Mutations in a nanobody designed against a Bifidobacterium Gp53 family protein

The site on this Gp53 family protein from Bifidobacterium posed a mixed chemical problem. Its helices presented aromatic rings beside charged side chains, while an adjoining loop combined exposed backbone with a run of aspartates. A nanobody (VHH) therefore had to cover nonpolar surface without leaving buried polar groups unpaired. All structures and binding outcomes described here were computed rather than measured.

Target sequence: MRIELTVDVPPAHWVTENGPHGSHWALSRKRRALKELGYLRCLNGARGVHMAKAHVTAYVQYPSNNRADPTNAGPTAKPIIDGFTWAGLWLDDDSAHVLGPDFRREQGTTGVKGLHRIRFVVEDASAVAVGREA

Starting nanobody sequence: EVQLVESGGGLVQAGGSLRLSCAASGFSIIYSILTWYRQAPGKEREWVAAINQVLYTDYADSVKGRFTISRDNSKNTVYLQMNSLKPEDTAVYYCNVKKLSLIEDDEYYWGQGTQVTVSS

Residues were numbered sequentially along each chain, not by an antibody scheme. All mutations were in the binder, and each variant was built on and compared with the current lead, initially the starting design.

(1) Binding after Q53→T in CDR2 was predicted to be reduced. The glutamine had hydrogen-bonded to the backbone of target T85 and W86. The variant could not be placed reliably, but threonine was plausibly too short to reach that backbone. Q53 was retained.

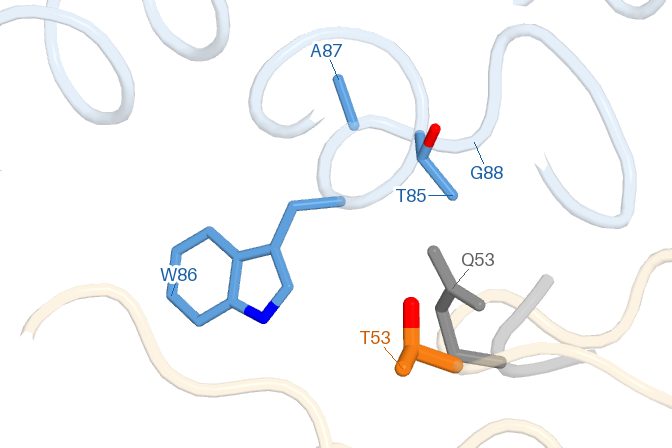
Q53→T near target T85 and W86, with the old side chain in gray, the new one in orange and target residues in blue. These views use one predicted model apiece and draw its polar contacts as dashes; some don't hold up in repeat predictions, and the text doesn't count them.

(2) With Y31→H in CDR1 and L100→Y in CDR3, the nanobody was predicted to bind more loosely. Both original residues had rested against target W86, and no dependable binding geometry emerged for their replacements. Either change could have disturbed the fit around the indole ring, and neither was kept.

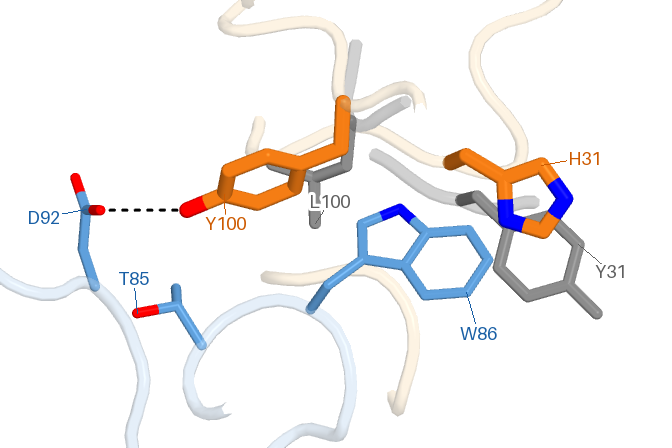
Y31→H and L100→Y around target W86.

(3) For I33→N in CDR1, the predicted direction of binding was downward. Isoleucine had lain against target D92. Although asparagine can hydrogen-bond to a carboxylate, the variant's placement was uncertain, and nonpolar bulk may have mattered more here. The current lead stood.

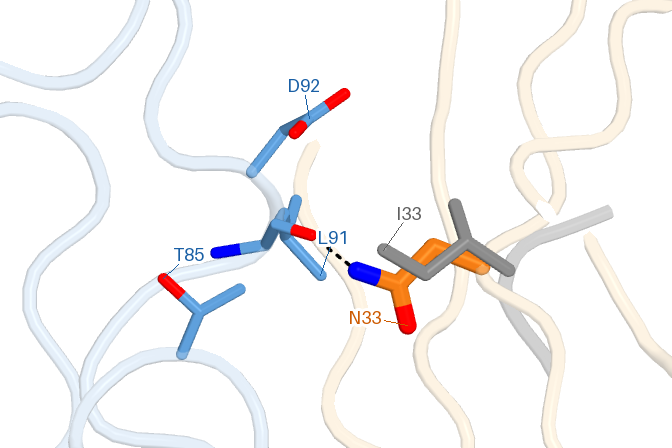
I33→N beside target L91 and D92.

(4) Binding after A50→K and Y56→T in CDR2 was predicted to improve. Alanine had touched only target L91, whereas lysine also contacted target H97 and formed salt bridges with target D92 and D94. T56 preserved the tyrosine's contact with target H50 and added target L91. Elsewhere, binder N52 gained a hydrogen bond to the target L91 backbone, binder V54 drew away from target G88, and binder D106 approached the like-charged target D82. Pairing a positive charge with the acidic loop was a likely benefit, though neither mutation was tested alone. Both entered the current lead.

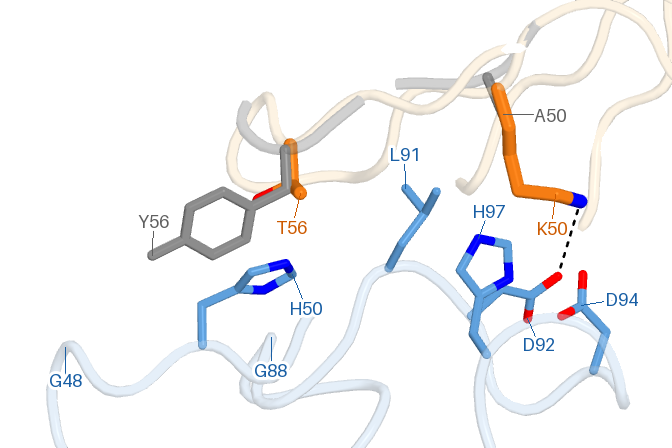
A50→K and Y56→T with target H50, L91, D92, D94 and H97.

(5) With L100→E and L102→I in CDR3, modelled binding was far looser. Both leucines had covered target W86, and L102 had also met target K35 and Y39. No reliable complex was obtained. A charge beside the indole, altered branching at position 102, or both could have spoiled this packing, and the leucines stayed.

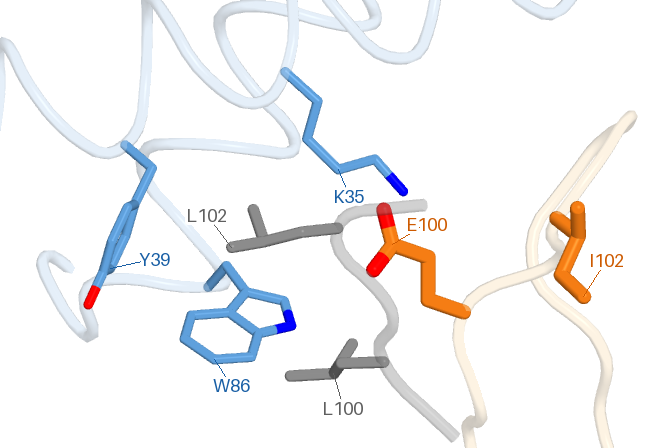
L100→E and L102→I, overlaid on the earlier design's pose, with target K35, Y39 and W86.

(6) For D58→Q in CDR2, predicted binding declined. Aspartate had hydrogen-bonded to target H97. The longer, neutral glutamine may have suited the histidine less well, although its position was unresolved. The mutation was discarded.

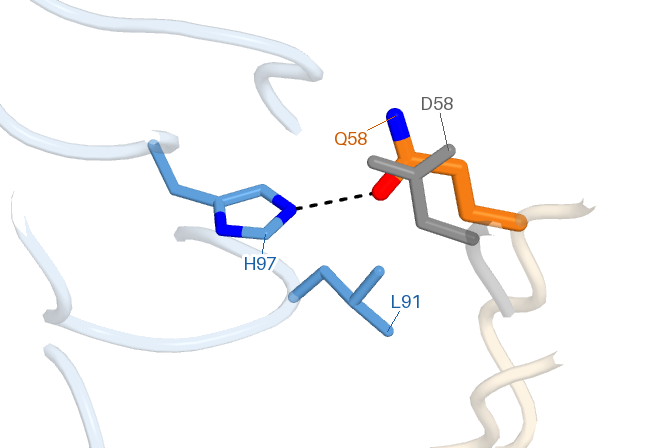
D58→Q near target L91 and H97.

(7) Binding after N52→T in CDR2 was predicted to be greatly reduced. Asparagine had hydrogen-bonded to the backbone of target W90 and L91 while packing against the latter. The variant lacked a trustworthy orientation, possibly because a short, branched side chain could not reproduce the amide's geometry. N52 remained.

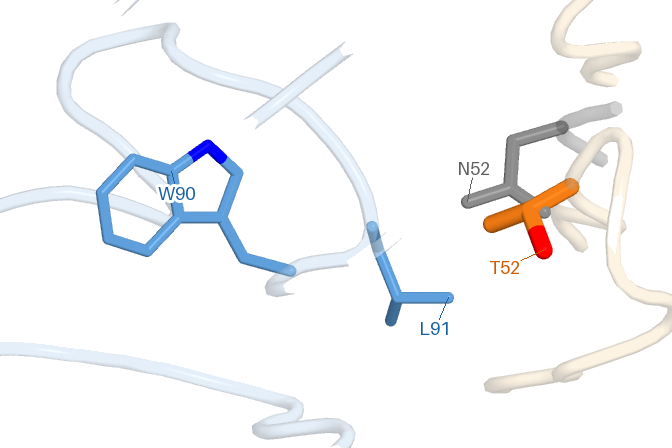
N52→T beside target W90 and L91.

(8) With K50→Y in CDR2, the nanobody was expected to bind far more loosely. Tyrosine could not replace the salt bridges to target D92 and D94, and no convincing arrangement was found. This single change supported the importance of lysine, without separating lost charge from added ring bulk. K50 was kept.

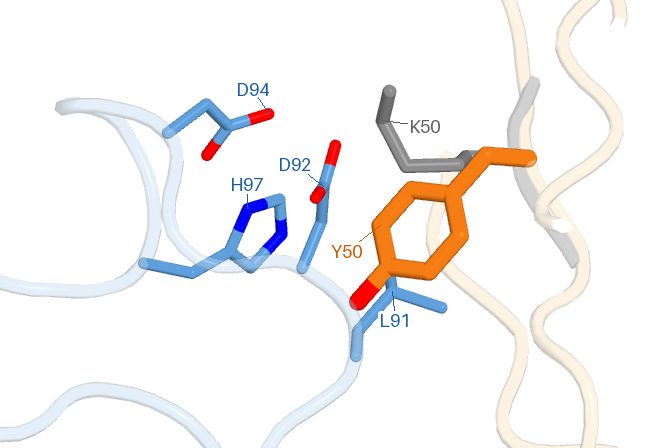
K50→Y, superimposed on the earlier design's pose, with target D92, D94 and H97.

(9) For I51→M and N52→Q in CDR2, predicted binding fell steeply. I51 had only grazed target L91, whereas N52 had bonded to the target backbone. An extra methylene may have displaced the amide, but the complex was uncertain and methionine could also have contributed. Both were dropped.

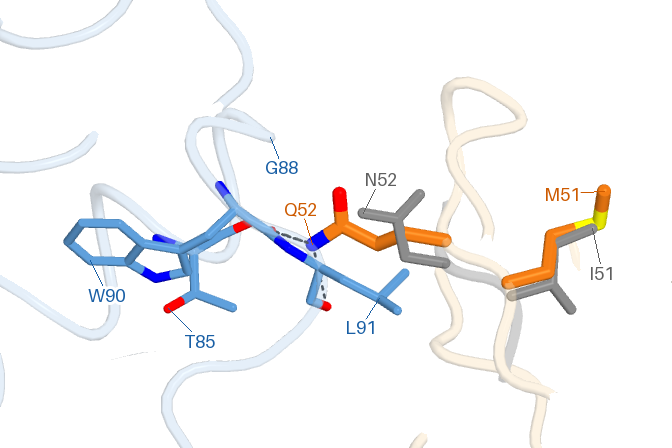
I51→M and N52→Q near target W90 and L91.

(10) Binding after I33→Y in CDR1 and D105→N in CDR3 was computed to be much weaker. I33 had contacted target D92, while D105 had lain at the fringe of target R31 and K35. Without a reliable structure, crowding by tyrosine and loss of attraction to the basic helix both remained possible. The current lead was unchanged.

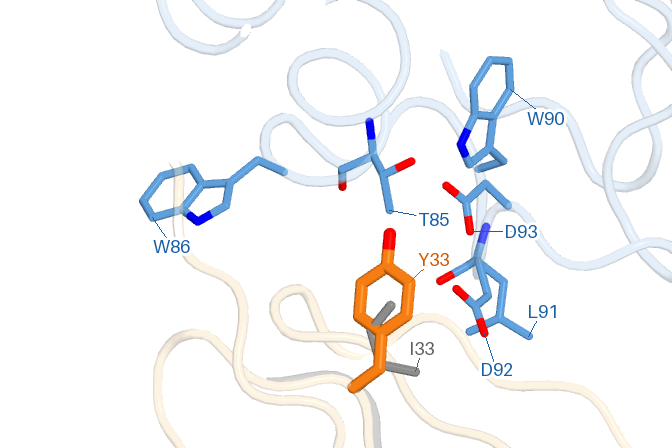
I33→Y, overlaid on the earlier design's pose, with target W86, L91 and D92.

(11) With Y31→N in CDR1 and T57→N in CDR2, the nanobody was predicted to bind more tightly. N31 lay against target W86 as tyrosine had, and position 57 still only brushed target L91. The contacts did not explain the gain. Both mutations were carried forward.

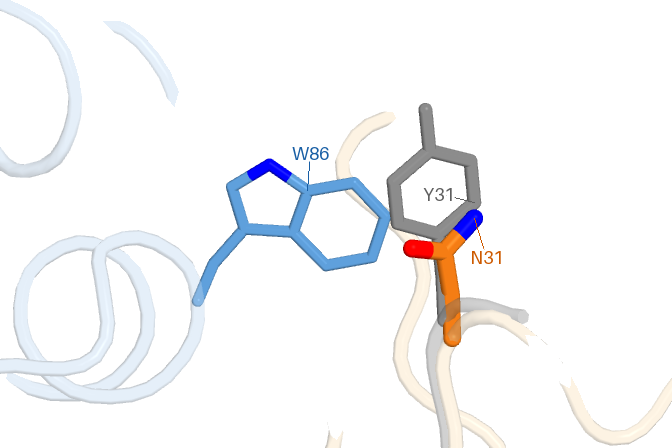
Y31→N beside target W86.

(12) For V54→F in CDR2, the predicted direction of binding was upward. Valine had scarcely reached target G88, whereas phenylalanine covered target A87 and G88. Such small residues leave room for a flat ring. The added packing apparently outweighed two lost hydrogen bonds, from binder N52 and Q53 to the backbone of target W90 and T85, respectively. F54 joined the current lead.

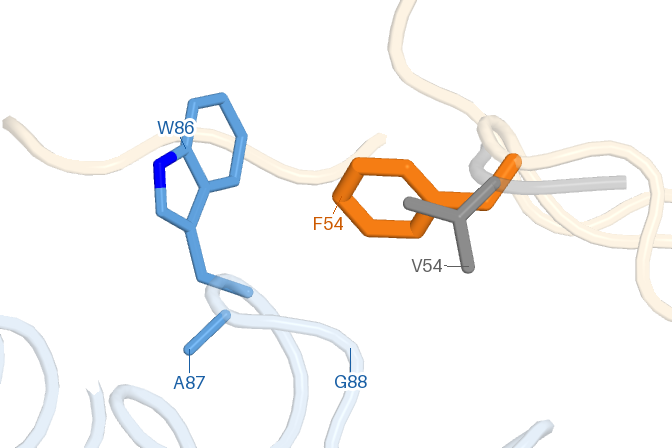
V54→F with target W86, A87 and G88.

(13) Binding after K50→A and T56→I in CDR2 was predicted to be sharply reduced. Alanine removed the charge paired with target D92 and D94, and isoleucine removed a hydroxyl beside target H50 and L91. The variant had no well-defined placement. Lost salt bridges were a plausible cause, consistent with variant 8, although I56 could have shared responsibility. Neither was adopted.

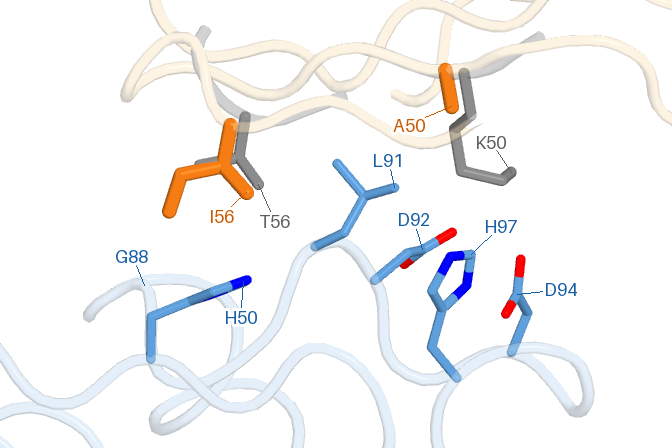
K50→A and T56→I with target H50, L91, D92 and D94.

(14) With N52→I in CDR2 and K98→H in CDR3, modelled binding was much looser. N52 had bonded to the target L91 backbone, and K98 had formed salt bridges with target D92 and D93. The new contacts could not be assigned, but isoleucine's side chain cannot hydrogen-bond and histidine is mostly neutral, so either loss could have mattered. Both mutations were set aside.

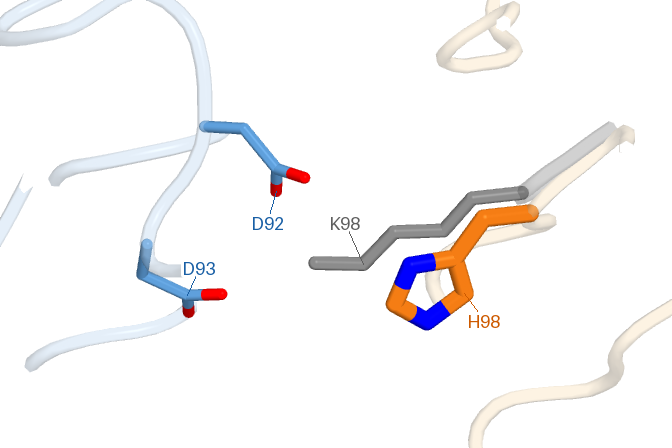
K98→H, superimposed on the earlier design's pose, with target D92 and D93.

(15) For L102→E in CDR3, predicted binding dropped steeply. Leucine had packed against target K35, Y39 and W86, whereas glutamate kept only the tryptophan contact. Despite the nearby lysine, this patch appeared to favor a hydrophobic side chain over a carboxylate. L102 was retained.

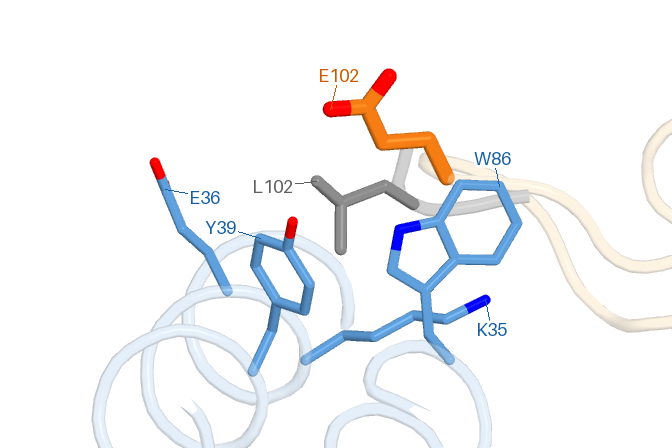
L102→E among target K35, E36, Y39 and W86.

(16) Binding after E104→W in CDR3 was predicted to be essentially unchanged. Both residues hydrogen-bonded to target K35 through their own backbone, which probably explained why such different side chains were tolerated. The current lead kept E104.

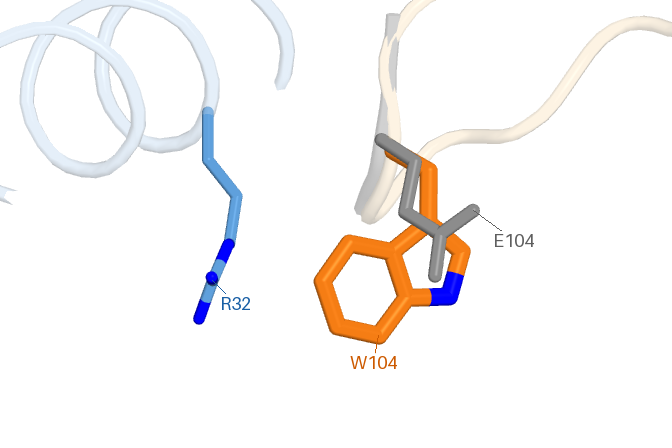
E104→W near target R32.

(17) With Q53→R in CDR2, the nanobody was expected to bind more tightly. By this stage glutamine made only marginal contact with target T85 and W86. Arginine lay against target W86 and hydrogen-bonded to its backbone. Greater reach was a plausible explanation that also fitted the result with the shorter threonine. R53 was adopted.

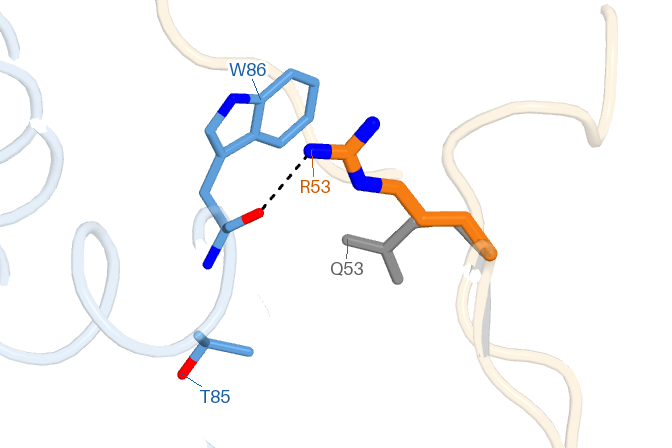
Q53→R beside target T85 and W86.

(18) For F54→G in CDR2 and L102→Y in CDR3, the predicted direction of binding was sharply downward. Glycine gave up the packing against target A87 and G88 and made no persistent contact. Tyrosine still met target Y39 and W86, but exchanged target K35 for packing and a hydrogen bond with target E36. Binder N52 also lost its bond to the target L91 backbone. The new hydrogen bond apparently did not offset these losses, although the mutations' separate effects were unknown. Neither was kept.

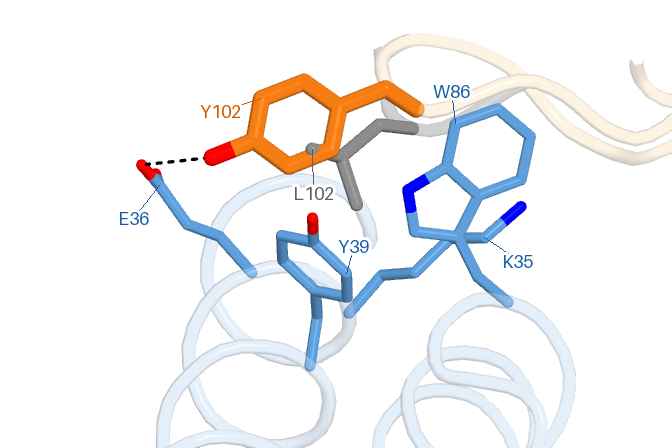
L102→Y among target K35, E36, Y39 and W86.

The best design was variant 17, which carried Y31→N, A50→K, Q53→R, V54→F, Y56→T and T57→N. Its interface was modelled with confidence, and its predicted binding was far better than that of the starting design.

Final nanobody sequence: EVQLVESGGGLVQAGGSLRLSCAASGFSIINSILTWYRQAPGKEREWVAKINRFLTNDYADSVKGRFTISRDNSKNTVYLQMNSLKPEDTAVYYCNVKKLSLIEDDEYYWGQGTQVTVSS

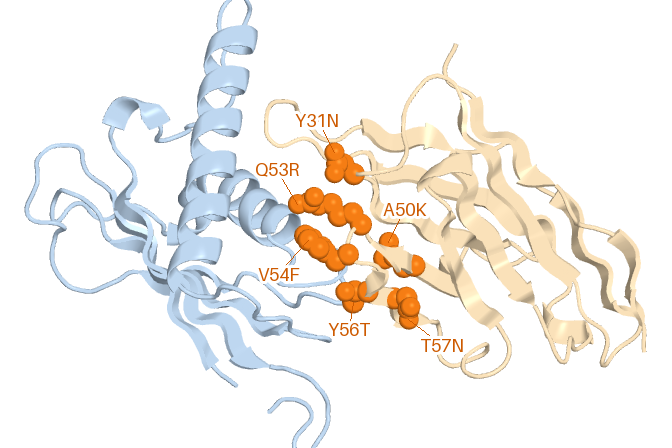
The final complex, with the target in pale blue, the binder in pale orange and side chains that differ from the start as orange spheres.

At the target's acidic loop, the predictions favored lysines at binder positions 50 and 98 facing target D92, D93 and D94, although K98 was never varied alone. Around them, they favored nonpolar I33, the short amide of N52 against the target L91 backbone, and D58 paired with target H97. Along the helices, they favored a long hydrogen-bond donor at binder position 53, an aromatic ring at 54 over target A87 and G88, and leucine at 102 against target K35, Y39 and W86, probably supported by binder L100. Binder position 104, which bonded through its backbone, tolerated a very different side chain. The changes to avoid, by the same predictions, were removing the lysine charges, replacing N52 or D58, shortening residue 53, making residue 33 polar, and putting a carboxylate into the hydrophobic patch around target W86.